# Fitting a minibinder to a bacterial polyketide cyclase

How do you grip a surface that is both oily and charged? On this bacterial polyketide cyclase, tryptophans, phenylalanines and leucines lie beside acidic side chains and a loop with accessible backbone. A binder has to cover the nonpolar parts without leaving polar groups short of partners.

The target: MSIFEIAEHFFKACESGEGWDGCAKYCIPDATFSAEASGLDALGTLKEYADWMGDLYDNVSSASYKIKGFAADETRDTVLAYAVFSATPKNKEKTFSTNYVYSIEFNGEQIIHVTKIWNDGYKIWND

The starting minibinder, 64 residues long: MDEKEALERGKKLKEEDPELFEEFEEFAGPMGYIFAYSIENGSPTMKKAAAKAVEEFFEYLESR

Every structure here is a prediction, and every binding outcome is inferred from those structures rather than measured. Each trial makes one or two swaps in the binder and is compared with the current lead, the best design so far.

## 1. What happens when two methionines become charged?

The swaps are M31→E and M46→K. Loop residue M31 rests against the target's W52 and W118, while M46, in helix 4, meets the target's W52, D55 and N59.

Result: Predicted binding is greatly reduced, and the binder has no reliable placement. Putting charges against tryptophan rings is probably costly, though either swap could be responsible.

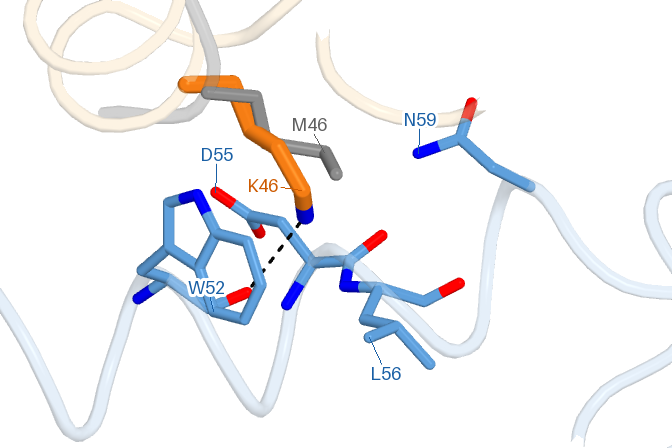
M46→K beside the target's W52, D55, L56 and N59, with the old side chain gray, the new one orange and target residues blue. Here and below, any dashes link polar atoms that lie close in one sampled model; the text follows the consensus of the predictions, so the two can differ.

## 2. How does helix 4 respond to rearranged charges?

This trial pairs K48→E with A53→K. K48 forms a salt bridge with the target's E48 and touches its A42 and L43. A53 grazes the target's S38 and G39.

Result: Again, predicted binding is sharply reduced, with no trustworthy pose. Turning a salt bridge into two facing acids is a likely cause, but the new lysine may contribute.

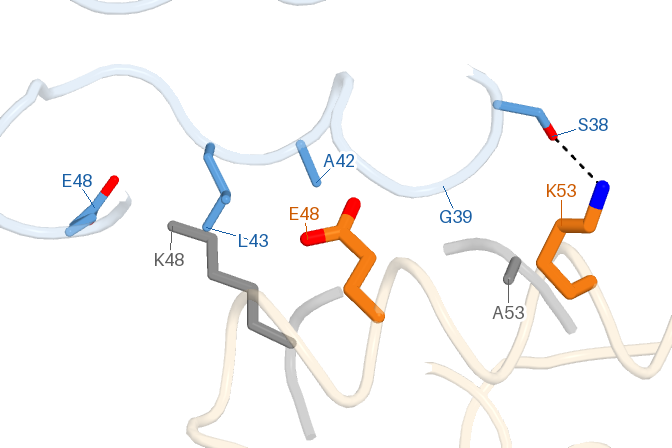
A53→K and K48→E with the target's S38, G39, A42, L43 and E48.

## 3. Can valine stand in for longer side chains?

I34→V shortens a helix 3 residue lying against the target's L56. K48→V replaces the lysine that reaches the target's A42, L43 and E48.

Result: Predicted binding is reduced. V34 still meets L56, but V48 keeps only L43, and binder T45 loses its hydrogen bond to the target's D55. The missing salt bridge is a plausible cause, although the swaps cannot be separated.

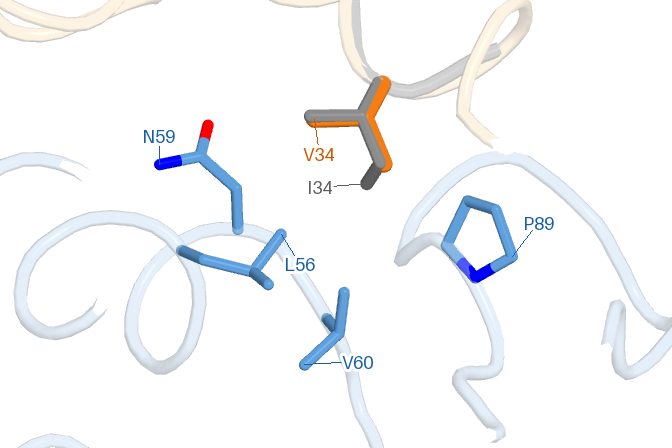
I34→V with the target's L56, N59, V60 and P89.

## 4. What do new rings at positions 37 and 56 do?

The swaps are Y37→W in helix 3 and E56→H in helix 4. Y37 leans on the target's N59. E56 hydrogen-bonds to the target's S38 and G39 backbone, while sitting near its negatively charged D41.

Result: Predicted binding is improved, and this design becomes the current lead. W37 keeps the N59 contact, while H56 touches S38 and hydrogen-bonds to D41. Exchanging repulsion for a hydrogen bond is an appealing explanation, but the larger tryptophan may share the credit.

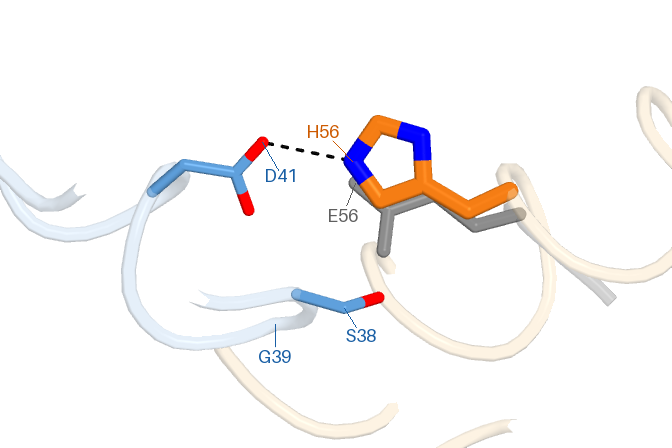
E56→H with the target's S38, G39 and D41.

## 5. Does a large ring matter at the edge?

E26→W changes a helix 2 residue that only brushes the target's K123.

Result: Predicted binding is essentially unchanged, so the lead stays. W26 lies against the target's K123 and D127, but these charged, peripheral partners probably offer it little nonpolar shelter.

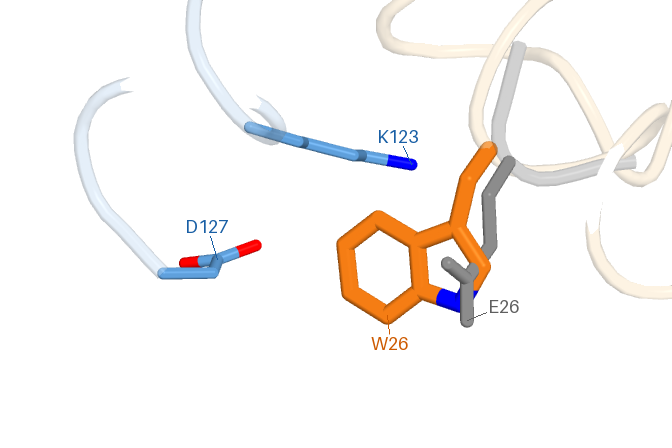
E26→W with the target's K123 and D127.

## 6. What does histidine do at position 53?

A53→H enlarges the helix 4 alanine that skims the target's S38 and G39.

Result: There is no clear change in predicted binding, and the swap is not kept. H53 hydrogen-bonds to S38, while elsewhere binder P30 loses the target's W118. Gains and losses may roughly cancel.

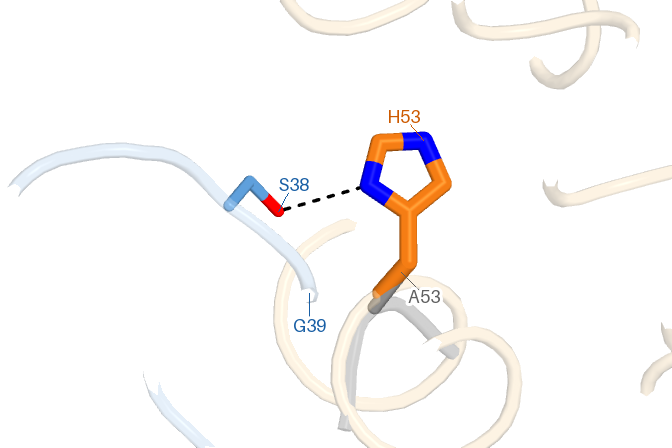
A53→H with the target's S38 and G39.

## 7. How do histidine and methionine suit helix 4?

T45→H comes with K52→M. T45 touches the target's L43, E48 and W52, and binder K52 lies along the target's G39 and A42.

Result: Predicted binding stays about the same, as does the lead. H45 keeps E48 and W52 but trades L43 for D51. M52 retains the lysine's partners, suggesting that the chain matters more here than the charge.

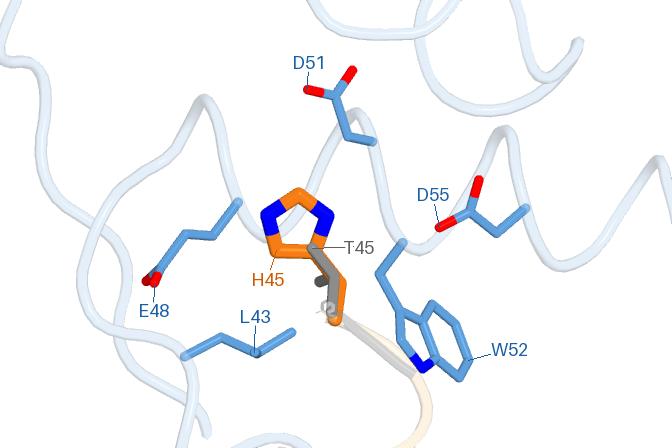
T45→H with the target's L43, E48, D51, W52 and D55.

## 8. What difference does a hydroxyl make at position 49?

A49→S alters a helix 4 alanine in light contact with the target's G39, L40, A42 and W52.

Result: Predicted binding is reduced. S49 touches G39 and hydrogen-bonds to the target's W52, but that bond may not repay the cost of stripping water from a hydroxyl in a largely nonpolar spot.

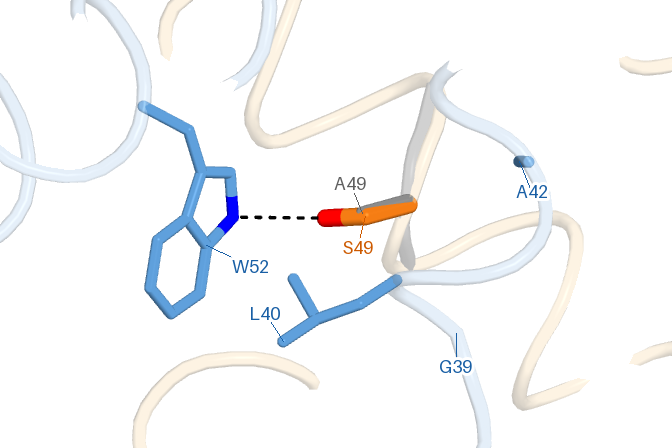
A49→S with the target's G39, L40, A42 and W52.

## 9. Can a branched side chain replace M46?

M46→V shortens the methionine lying against the target's W52 and D55.

Result: The swap greatly reduces predicted binding. V46 keeps both partners, so its own contacts do not explain the drop. Binder residues 45 and 48 lose the target's L43, hinting that the short, branched valine seats helix 4 differently.

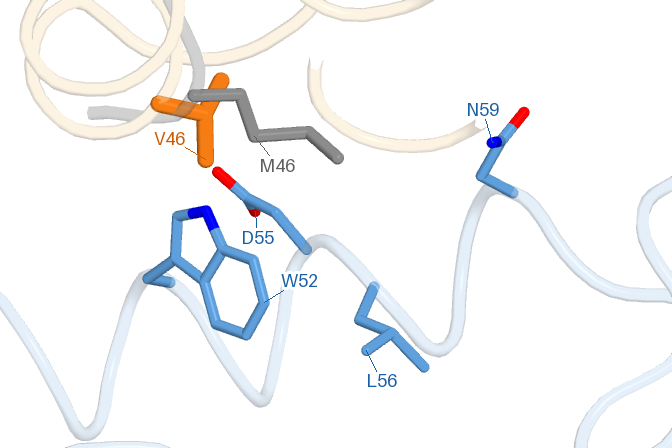
M46→V with the target's W52, D55, L56 and N59.

## 10. What if tyrosine leaves one position and enters another?

The swaps are Y33→D and K52→Y. Y33, in helix 3, rests on the target's P89 and K92, and binder K52 meets the target's G39 and A42.

Result: Predicted binding is much reduced. D33 forms a salt bridge with K92 and touches the target's F96, but gives up P89. Y52 trades G39 for the target's D41. An exposed salt bridge may be a poor substitute for a ring, though either swap could do harm.

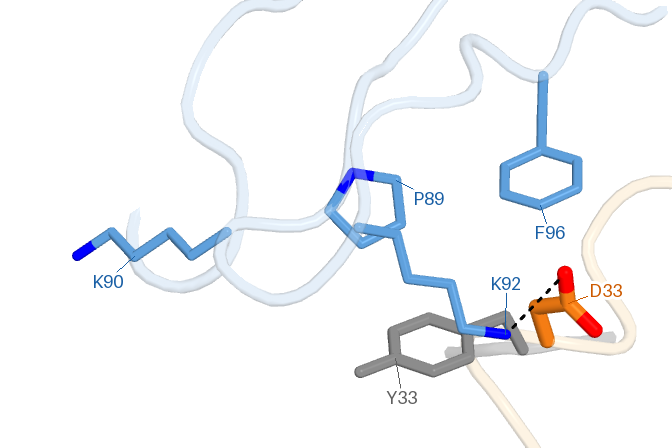
Y33→D with the target's P89, K90, K92 and F96.

## 11. How do polar groups fare beside the target's S38?

This trial combines A28→S with F35→H. A28, in helix 2, grazes the target's S38. F35, in helix 3, contacts the target's G39, L40 and W52.

Result: Predicted binding is improved, and both swaps join the current lead. H35 gives up L40 and W52, keeps G39 and hydrogen-bonds to the S38 backbone. S28 only brushes the target's S38 and D120. Satisfying the loop backbone is the likelier reason, but neither swap is tested alone.

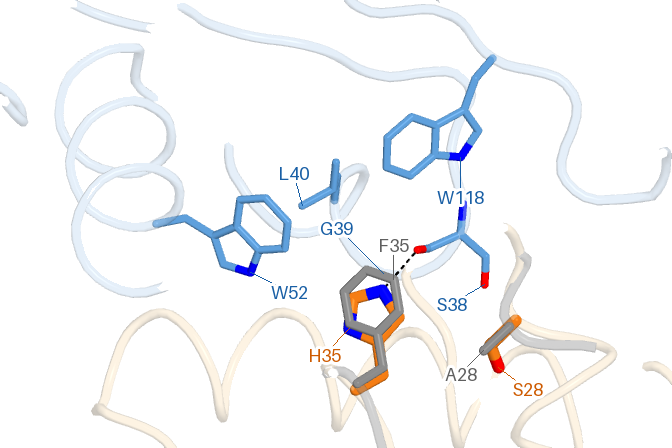
F35→H and A28→S with the target's S38, G39, L40, W52 and W118.

## 12. What does an acid do at position 49?

A49→D replaces the alanine that now sits against the target's G39.

Result: Here predicted binding is steeply reduced. D49 hydrogen-bonds to the target's L40 backbone, but binder P30 loses the target's T98 and W118, and binder M31 loses its contact with the target's F85. Burying a charge probably costs more than the bond returns and displaces the binder's loop.

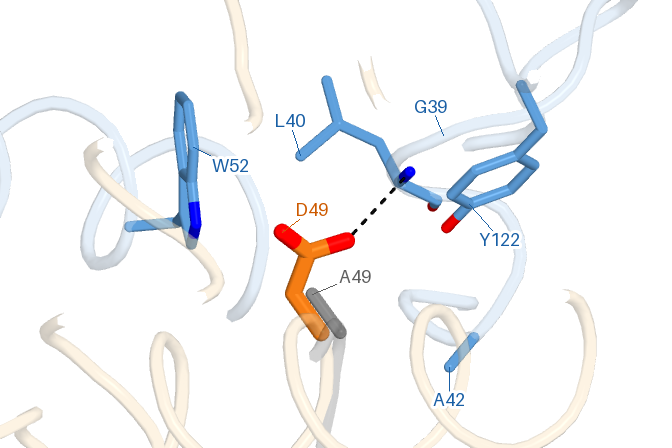
A49→D with the target's G39, L40, A42, W52 and Y122.

## 13. Do the hydroxyls at positions 33 and 43 matter?

Y33→F and S43→L each remove one. Y33 touches the target's P89 and K92, and loop residue S43 hydrogen-bonds to the target's D55.

Result: Predicted binding is reduced. F33 leaves K92 and lies against the target's V60, P89 and F96. L43 on the binder touches D55 but cannot hydrogen-bond through its side chain. Depriving that acid of a partner may hurt, as may shifting the ring.

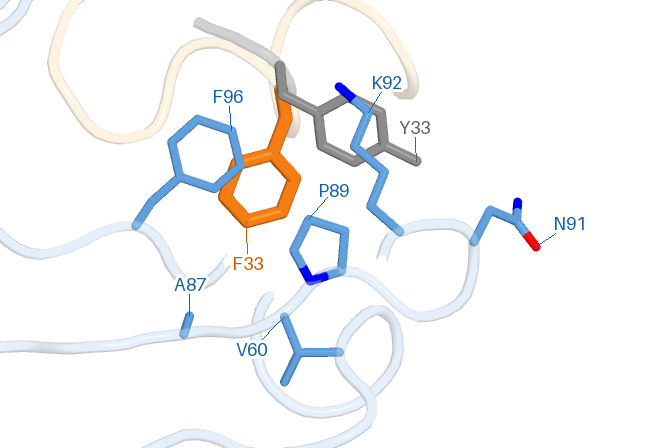
Y33→F with the target's V60, A87, P89, N91, K92 and F96.

## 14. Methyl or hydroxyl at position 45?

T45→V keeps the shape but exchanges a hydroxyl for a methyl. T45 contacts the target's L43, E48 and W52.

Result: This single swap improves predicted binding and enters the current lead. V45 keeps E48 and W52, and binder M46 regains contact with that tryptophan. The threonine no longer had its original hydrogen bond to the target's D55, so a nonpolar group probably fits better here.

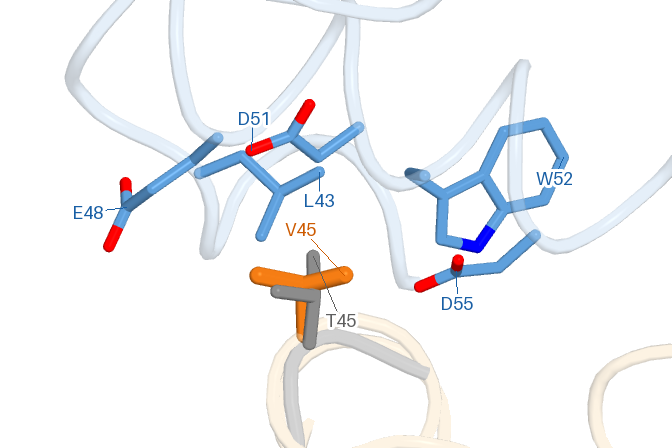
T45→V with the target's L43, E48, D51, W52 and D55.

## 15. How does serine compare at the same spot?

V45→S puts a small polar residue where valine meets the target's E48 and W52.

Result: Predicted binding is reduced. S45 hydrogen-bonds to the E48 backbone and still touches W52, but it likely covers less of the ring.

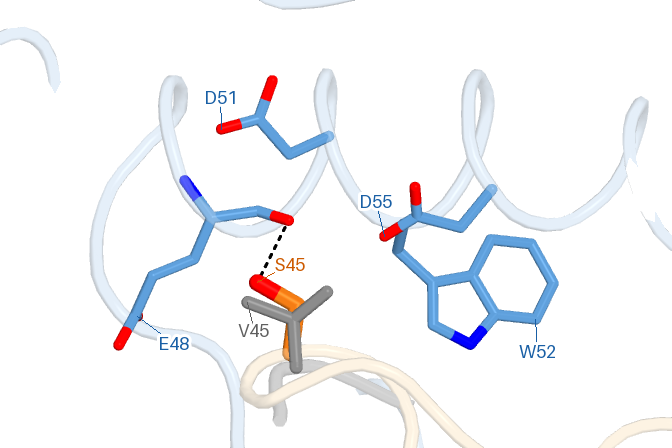
V45→S with the target's E48, D51, W52 and D55.

## 16. What happens when two small residues become aromatic?

The swaps are S43→Y and A49→F. S43 hydrogen-bonds to the target's D55, and A49 sits against the target's G39.

Result: Predicted binding is severely reduced, and no dependable complex emerges. Crowding at position 49 seems likely, though losing the serine may also matter.

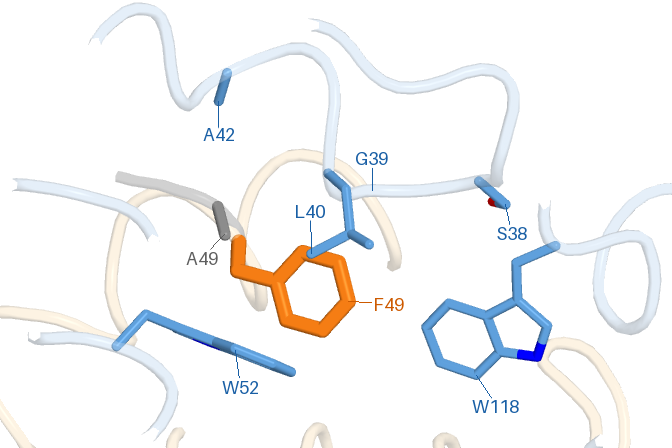
A49→F with the target's S38, G39, L40, A42, W52 and W118.

## 17. What does proline do within helix 4?

K52→P replaces the lysine running along the target's G39 and A42.

Result: Predicted binding is greatly reduced, although P52 keeps both partners. Proline lacks the backbone NH that a helix needs and probably distorts this one. Nearby, binder A49 loses G39.

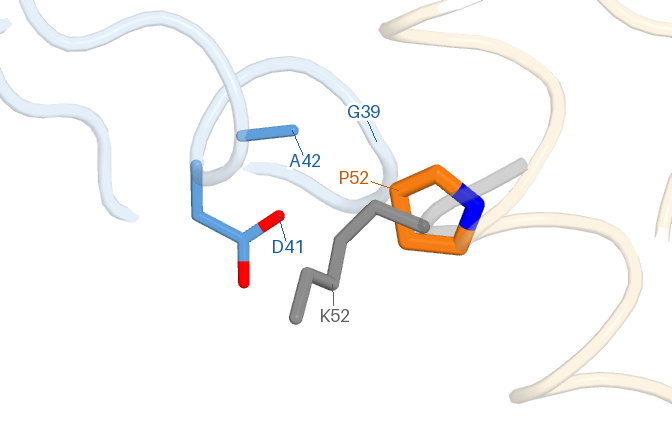
K52→P with the target's G39, D41 and A42.

## 18. How do aromatic rings suit positions 30 and 52?

P30→F is paired with K52→Y. Loop residue P30 rests against the target's T98 and W118, and binder K52 against the target's G39 and A42.

Result: Predicted binding is reduced. F30 leaves its old partners for the target's L56, F85, A87, P89 and F96. Y52 again trades G39 for the target's D41, and binder H56 loses its hydrogen bond to that acid. The new nonpolar contacts may not offset these shifts, but neither swap is isolated.

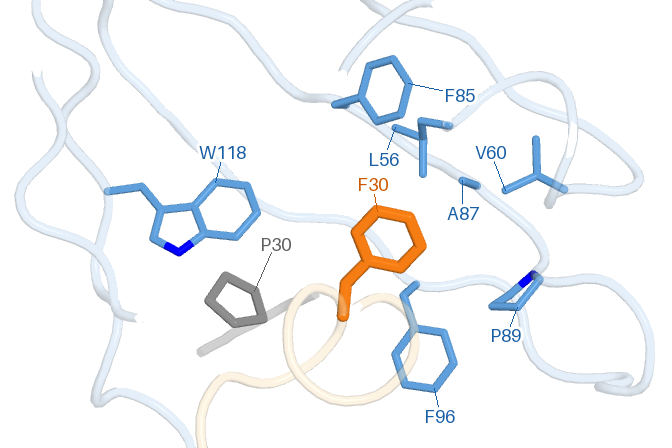
P30→F with the target's L56, V60, F85, A87, P89, F96 and W118.

## What this target wants

The best design comes from trial 14 and carries A28→S, F35→H, Y37→W, T45→V and E56→H. Its modelled interface is confident, and its predicted binding is greatly improved over the start.

The final sequence: MDEKEALERGKKLKEEDPELFEEFEEFSGPMGYIHAWSIENGSPVMKKAAAKAVEHFFEYLESR

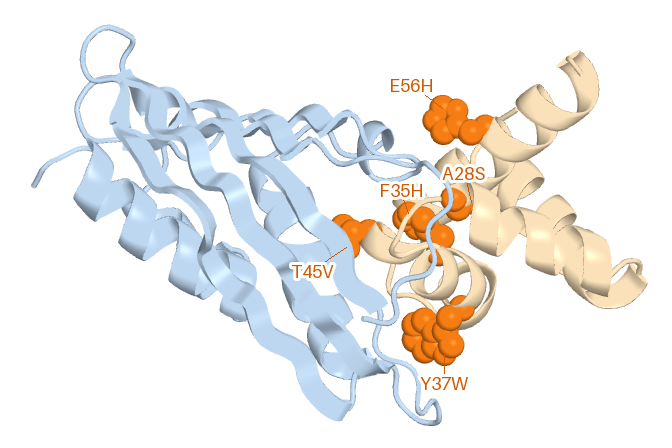
The final complex, with the target pale blue, the binder pale orange and side chains that differ from the start as orange spheres.

The predictions favor nonpolar cover for the target's aromatic residues. Binder V45 and M46 meet the target's W52, with valine preferred over threonine or serine at 45, and methionine over valine at 46. Binder P30 and M31 cover the target's W118, and Y33 lies against its P89, K92 and F96. Binder I34 and W37 meet the target's L56 and N59, respectively.

Around that core, the favored designs give polar groups specific partners. Binder H35 bonds to the target's S38 backbone, H56 to its D41, S43 to its D55 and K48 to its E48. These positions were changed only in paired swaps, so their individual worth is less certain.

The predictions also favor a small, nonpolar alanine at binder position 49 and a long, flexible side chain at 52. They argue against proline within helix 4, charges against the tryptophans and acids facing acids. A new hydrogen bond is not enough by itself: at positions 45 and 49, polar side chains that gain one still reduce predicted binding.